Mutating a minibinder against a bacterial DUF411 domain-containing protein

The target is a bacterial DUF411 domain-containing protein, or possibly one domain of it.

Target sequence: MHVYKTETCGCCSLWVEHMEAAGFEVTVENLSNADLMALKERHGIPLELTSCHTALAGGYVFEGHIPAQSVKSFLEDSPEVAGLAVPGMPLGSPGMEHPRPQPYDVIAFDGKGNRTVFAHIDPR

Starting minibinder: NEFELIIKEHRQMIDYFKERYGAENPEKVERAERLLERMKQNREEVLKYPDPYMKFMMEILFGKQ

The two are predicted to dock like this:
């Protein structure tokens, strides 16, 4: 798994640790925000699904603070979509640990504007 | 300087959004610029809590509404 982030993103680094703890081999590349946003565009990540970091694995795009279990389940299924996203930085998502966590959705998206809820996460 | 790098990263994000979506979203640009100005005036807080500021900026620019 290869992760792109900005140099100062602490929550991105915590997400990398979460993925490593779950058994992923992770490599990291720091980009400027301009290059990171261009990368997201090239991978067809819709603006409203954008997060602080972007990961590539198995020919898929993983945008944001996705739970490792969701990534594992998705890769096992090997669906014909572009990838998964957790939009923004939901409190309580991996790397965003917080005493007042919130529910959030893991979204599967394709290159045609279609989206489905892959998983609903309630970290409360 | 980590503070200056944080500010630069937020400036780049605002400028990217402004170039592509600013004409249709002047209120988002205005809110984002105000947040960045507040960050510049709060060095110690920004260095202590960079992730919450990133979250707020992303909510302004890329969130719904």
């Amino acid at each position: 798994m290869h992760v792109y982030k900005t140099e100062t993103c602490g929550c991105c680094s915590l997400w990398v640790e979460h993925m490593e703890a779950a058994g992923f081999e992770v490599t990291v590349e720091n980009l400027s925000n301009a290059d990171l946003m261009a990368l997201k565009e090239r991978h067809g990540i819709p603006l409203e699904l954008t997060s602080c970091h972007t990961a590539l694995a198995g020919g898929y795009v993983f945008e944001g603070h996705i739970p490792a279990q969701s990534v594992k389940s998705f890769l096992e299924d090997s669906p014909e979509v572009a990838g998964l996203a957790v939009p923004g930085m939901p409190l309580g998502s991996p790397g965003m640990e917080h005493p007042r966590p919130q529910p959030y959705d893991v979204i599967a998206f394709d290159g045609k504007g279609n989206r489905t809820v892959f998983a609903h996460i309630d970290p409360r | 300087n980590e503070f200056e790098l944080i500010i630069k990263e937020h400036r780049q994000m605002i400028d990217y959004f402004k170039e592509r979506y600013g004409a249709e979203n002047p209120e988002k640009v205005e809110r984002a610029e105000r947040l960045l100005e507040r960050m510049k005036q709060n060095r110690e807080e920004v260095l202590k809590y960079p992730d919450p500021y990133m979250k707020f900026m992303m909510e302004i620019l890329f969130g719904k509404q």

All structures and outcomes here are computed predictions, not measurements, so real binding may differ.

1. The first trial is R20L+K55L+F62Y. The binder's Arg20 forms a salt bridge with target Glu41, its Lys55 hydrogen-bonds to the target's Met89 backbone, and its Phe62 rests against target Met37, Leu47 and Thr50. Predicted binding is greatly reduced, and the starting design remains the current lead. No reliable complex emerges. Leucine's side chain cannot make either polar interaction, and tyrosine brings a hydroxyl to a largely nonpolar patch, so any of these could contribute.

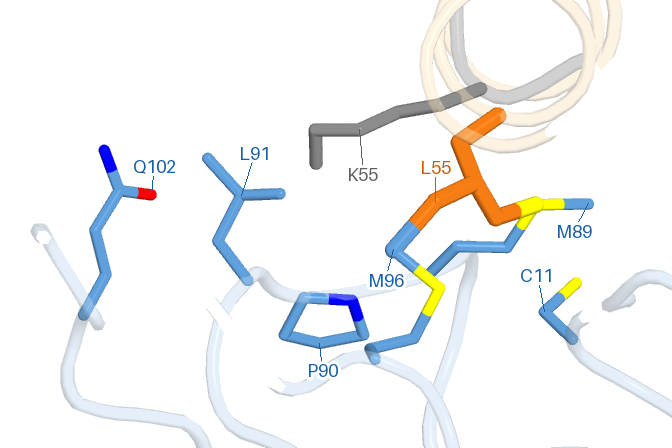
K55L, with the old side chain gray, the new one orange and target residues, including Met89 and Leu91, blue. Only one of the repeated predictions is pictured each time, with dashes for its possible hydrogen bonds; some don't hold up in repeat predictions, and the text doesn't count them.

2. Next is Q12E+K28R+M54L. Binder Gln12 hydrogen-bonds to the target's Asn33 backbone, Lys28 has no steady contact, and Met54 touches target Met89. The variant is expected to be a much stronger binder and becomes the current lead. Glu12 keeps the hydrogen bond, Arg28 stays off the interface, and Leu54 reaches target Cys9 as well as Met89. Branched leucine may fit these sulfur-containing side chains better, though its effect is not isolated.

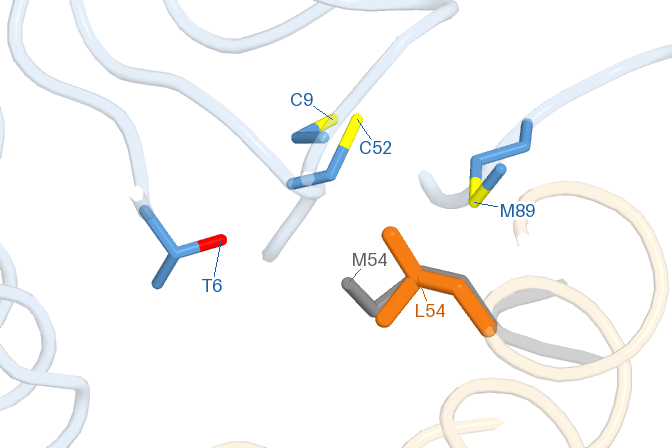
M54L beside target Cys9, Cys52 and Met89.

3. In E9Y+E12K+F62M, the binder's Glu9 starts out hydrogen-bonded to target Glu7, Thr8 and Asn33. Its Glu12 also bonds to Asn33, and its Phe62 covers the target's Leu47 patch. This design is predicted to bind far more weakly and is dropped. Its placement is uncertain, but tyrosine may be too bulky for the polar site that glutamate occupies.

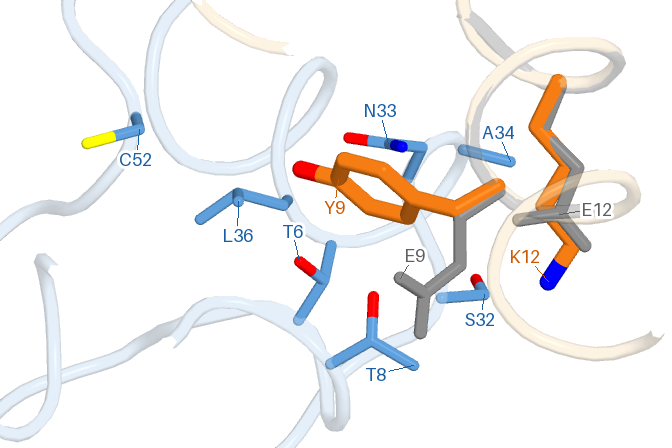
E9Y+E12K overlaid on the current lead's pose, near target Thr6, Thr8 and Asn33.

4. K55R alone replaces the helix 4 lysine that bonds to the target's Met89 backbone and lies against Met89 and Leu91. Predicted binding is essentially unchanged, so the mutation is not kept. Arginine makes the same contacts, probably because it also offers a long aliphatic stem ending in a hydrogen-bond donor.

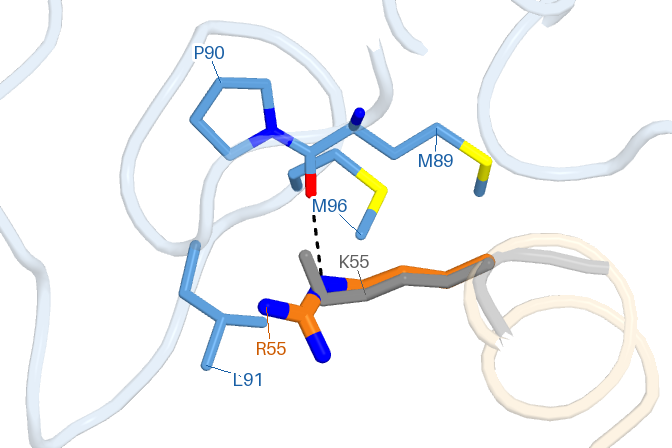
K55R beside target Met89, Pro90 and Leu91.

5. P52M changes a helix 4 proline that has no steady target contact. The result is predicted to bind more tightly and takes over as the current lead. Met52 touches target Leu91, and binder Glu9 gains a hydrogen bond to target Thr6. The benefit could come from these contacts or simply from lifting proline's constraint on the backbone.

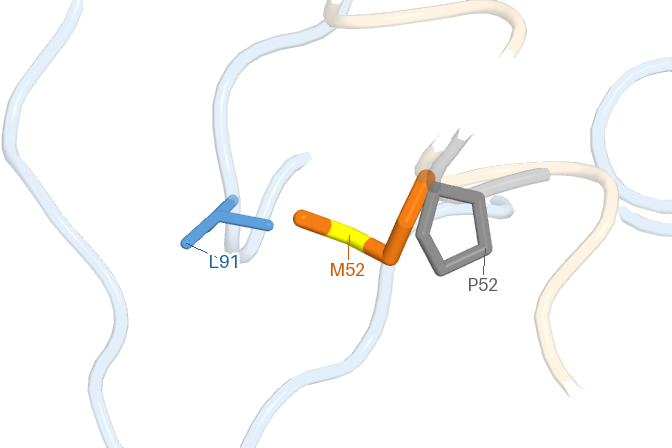
P52M beside target Leu91.

6. K55R returns, now alongside binder Met52, with the lysine still contacting target Met89 and Leu91. Expected binding stays about level, and Lys55 is retained. Arginine again reproduces the contacts, suggesting that the two are interchangeable here.

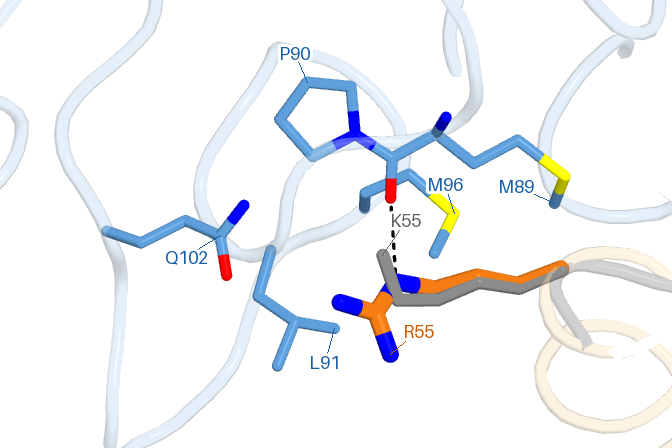
K55R with target Met89, Leu91, Met96 and Gln102.

7. E9D+L54M+M58Q alters both contact helices. Binder Glu9 bonds to the target's Thr6–Thr8 loop and Asn33, Leu54 touches target Met89, and Met58 nestles among target Thr50, Ser51, Cys52 and Met89. Predicted binding is sharply reduced, and the current lead stands. Asp9 keeps only a contact with Thr6 and a bond to Thr8, Met54 still touches Met89, and Gln58 engages just Ser51. Aspartate is plausibly too short, and glutamine too polar.

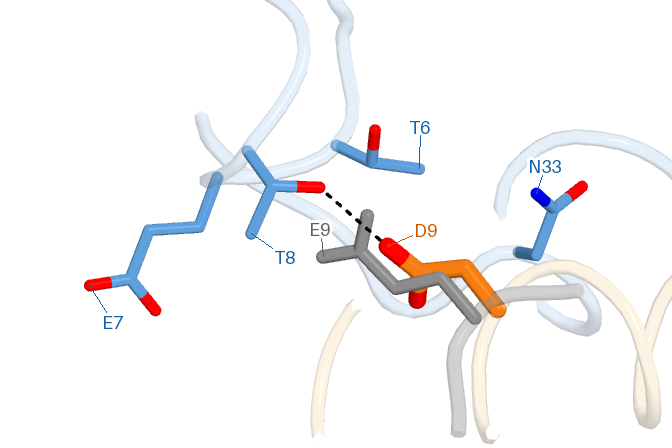
E9D beside target Thr6, Glu7, Thr8 and Asn33.

8. L5A+I6M+F62I replaces binder Leu5 and Ile6, both against target Thr8, and Phe62, on target Met37, Leu47 and Thr50. The variant is expected to be a weaker binder and is set aside. Ala5 only grazes Thr8, Met6 maintains its contact, and Ile62 retains only Leu47. The smaller side chains probably cover the target less completely.

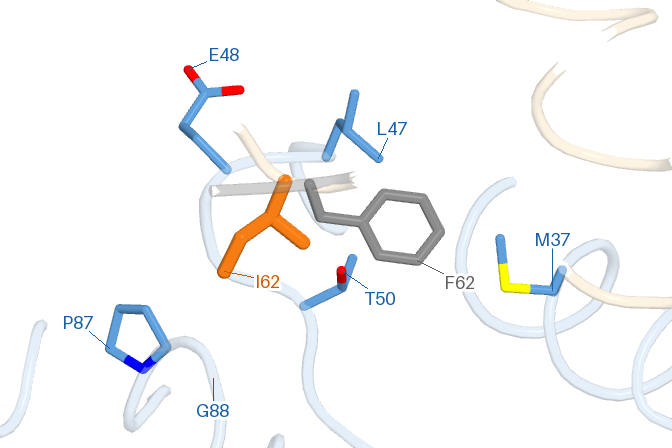
F62I beside target Met37, Leu47 and Thr50.

9. L5T+E9I+Y21W changes binder Leu5 and Glu9, both at the target's Thr8 loop, and Tyr21, on target Leu47. Predicted binding is reduced, so none is adopted. Trp21 adds contacts with target Met37 and Glu41, and Thr5 still meets Thr8, but Ile9 touches the loop without hydrogen bonding. Extra packing apparently does not make up for the lost polar network.

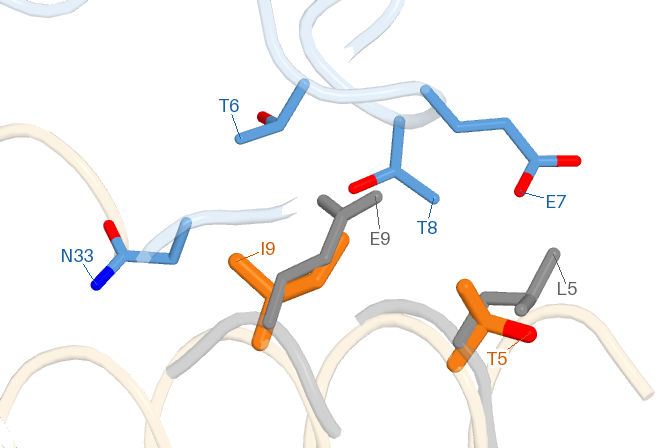
E9I+L5T near target Thr6, Glu7 and Thr8.

10. With M13H+F17Y+F62L, the binder residues replaced are Met13, against target Asn33, Phe17, just brushing target Leu47, and Phe62, on target Met37, Leu47 and Thr50. A much weaker binder is expected, and the current lead holds. His13 and Tyr17 make similar contacts, while Leu62 gives up Met37 and Thr50 and picks up target Glu48. Losing the broad ring may matter, as may the added polarity at the other positions.

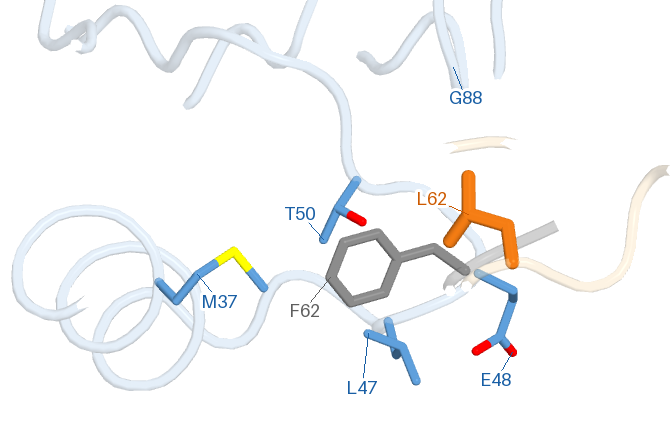
F62L with target Met37, Leu47, Glu48 and Thr50.

11. N1S+K55R+M58I involves binder Asn1, which has no steady contact, Lys55, on target Met89 and Leu91, and Met58, on target Thr50, Ser51, Cys52 and Met89. Predicted binding is improved, making this the current lead. Ser1 stays free, Arg55 preserves lysine's contacts, and Ile58 keeps all but Thr50, while binder Leu54 picks up target Cys9. Since K55R alone was neutral, a snugger fit around the less flexible isoleucine is plausible, but no trial isolates it.

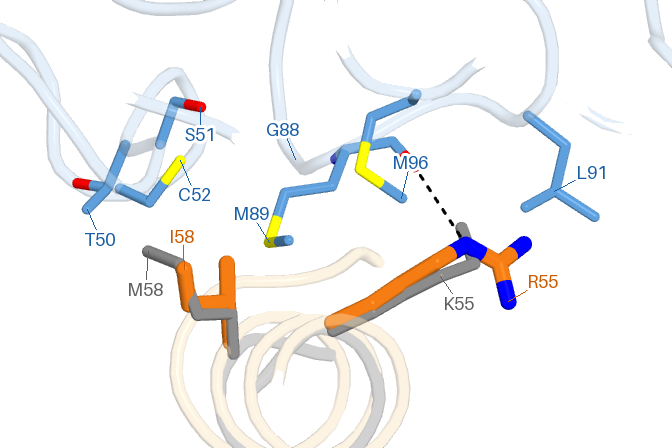
M58I+K55R among target Ser51, Cys52, Met89 and Leu91.

12. L5R+L54K+R55Q replaces binder Leu5, on target Glu7 and Thr8, Leu54, on target Cys9, Cys52 and Met89, and Arg55, bonded to the Met89 backbone. The design is predicted to bind much more weakly and is discarded. No dependable pose is found. One possible cost is burying lysine's charge among nonpolar side chains.

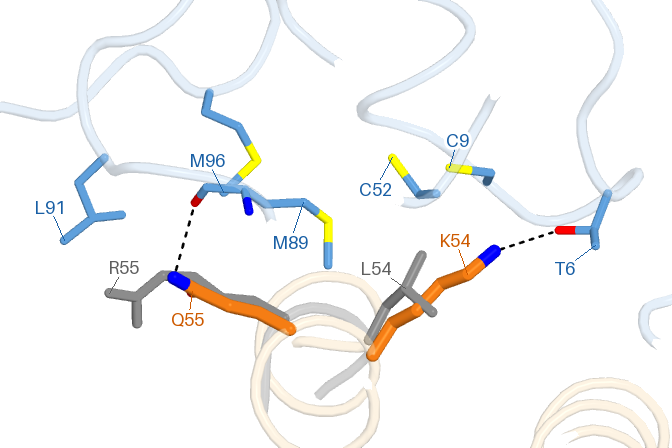
L54K+R55Q near target Cys9, Cys52 and Met89.

13. M52V shortens the binder side chain that touches target Leu91. There is little change in predicted binding, and Met52 stays. Val52 makes no steady contact, and binder Asp51 loses hold of target Gly10. This suggests that the earlier gain at position 52 owes more to removing proline than to reaching Leu91.

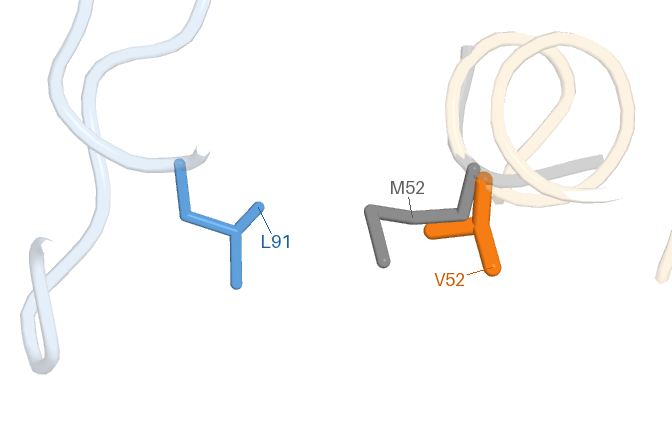
M52V beside target Leu91.

14. E9I+M52Y+R55Y changes binder Glu9, bonded to the target's Thr6–Thr8 loop, Met52, on target Leu91, and Arg55, bonded to target Met89. Predicted binding is greatly reduced, leaving the current lead in place. Ile9 touches only Thr8, Tyr52 meets target His98, and Tyr55 lies on Met89 without the backbone bond. Lost hydrogen bonding on both helices is a likely cause.

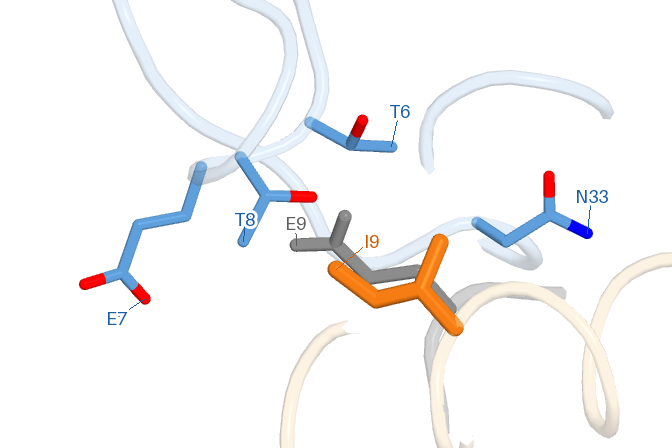
E9I with target Thr6, Thr8 and Asn33.

15. L5N+E9K+E12M falls entirely in helix 1, where Leu5 and Glu9 meet the target's Thr8 loop and Glu12 bonds to target Asn33. This variant is expected to be a far weaker binder and is not kept. It cannot be placed with confidence. Lysine cannot accept hydrogen bonds as glutamate does, which may be part of the reason.

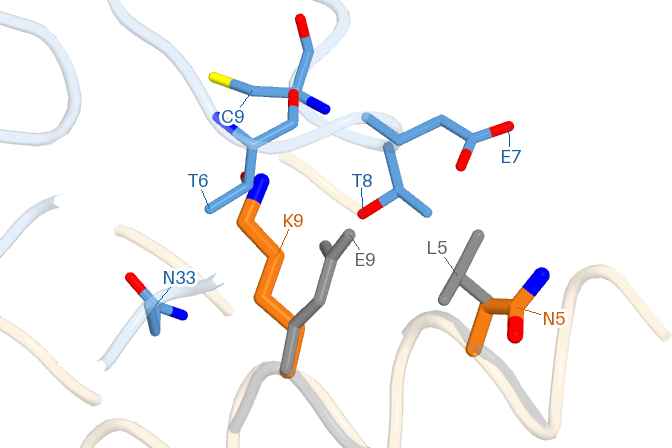
E9K+L5N overlaid on the current lead's pose, near target Thr6, Glu7 and Thr8.

16. L5M swaps the binder leucine lying against target Glu7 and Thr8. Predicted binding is about the same, so Leu5 remains. Met5 touches only Thr8, and binder Asp51 and Leu54 lose target Gly10 and Cys9, respectively. These particular contacts seem to be dispensable.

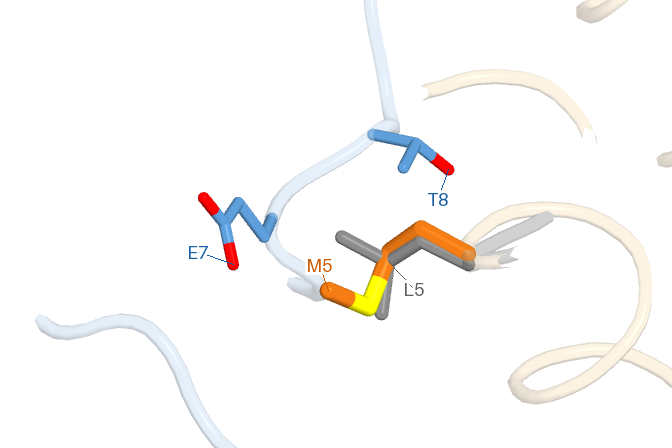
L5M beside target Glu7 and Thr8.

17. E9Q+R20K+R55E changes binder Glu9, at the target's Thr6–Thr8 loop, Arg20, paired with target Glu41, and Arg55, bonded to the target's Met89 backbone. The result is predicted to bind far more weakly and is dropped. Without a trustworthy pose the cause is uncertain, but Gln9 removes a charge, and Glu55's carboxylate cannot donate a hydrogen bond to a backbone carbonyl.

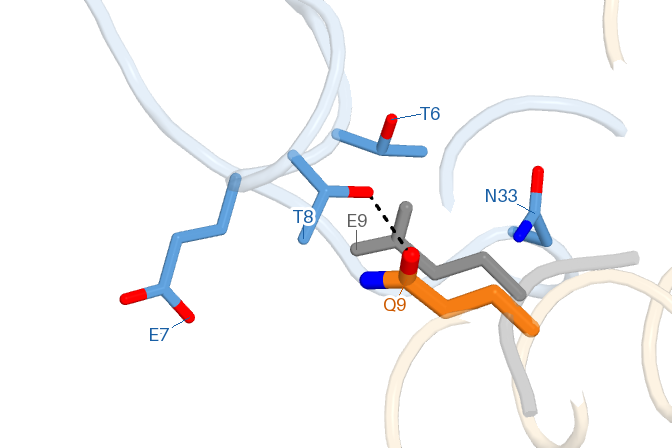
E9Q beside target Thr6, Glu7, Thr8 and Asn33.

The best design is the one from trial 11. It carries N1S+Q12E+K28R+P52M+M54L+K55R+M58I and is predicted to bind much more tightly than the start, with a confidently modelled interface.

Final sequence: SEFELIIKEHREMIDYFKERYGAENPERVERAERLLERMKQNREEVLKYPDMYLRFMIEILFGKQ

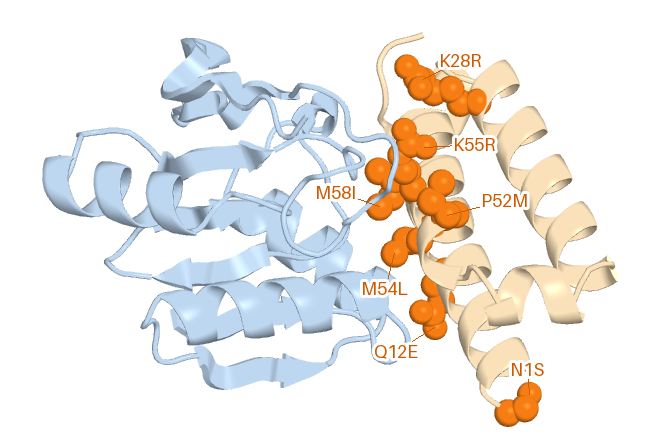
The final complex, with the target pale blue, the binder pale orange and side chains that differ from the start as orange spheres.

On the binder's helix 1, the predictions favor glutamate at position 9, hydrogen-bonding to the target's Thr6–Thr8 loop. Every variant replacing it loses ground, though always alongside other mutations. Around it, the favored design has hydrophobic side chains at 5 and 6 against target Thr8, Glu12 and Met13 at target Asn33, and Tyr16 and Arg20 engaging target Glu41.

On helix 4, they favor nonpolar side chains such as Leu54 and Ile58 against target Cys52 and Met89, lysine or arginine at 55 for the Met89 backbone, and Phe62 spanning target Met37, Leu47 and Thr50. At 52, methionine or valine is preferred to proline. The changes to avoid, judging from combined mutations, are shortening, neutralizing or reversing the charge of Glu9, putting polar or charged groups at 54 or 58, losing the long, positively charged donor at 55, and replacing Phe62.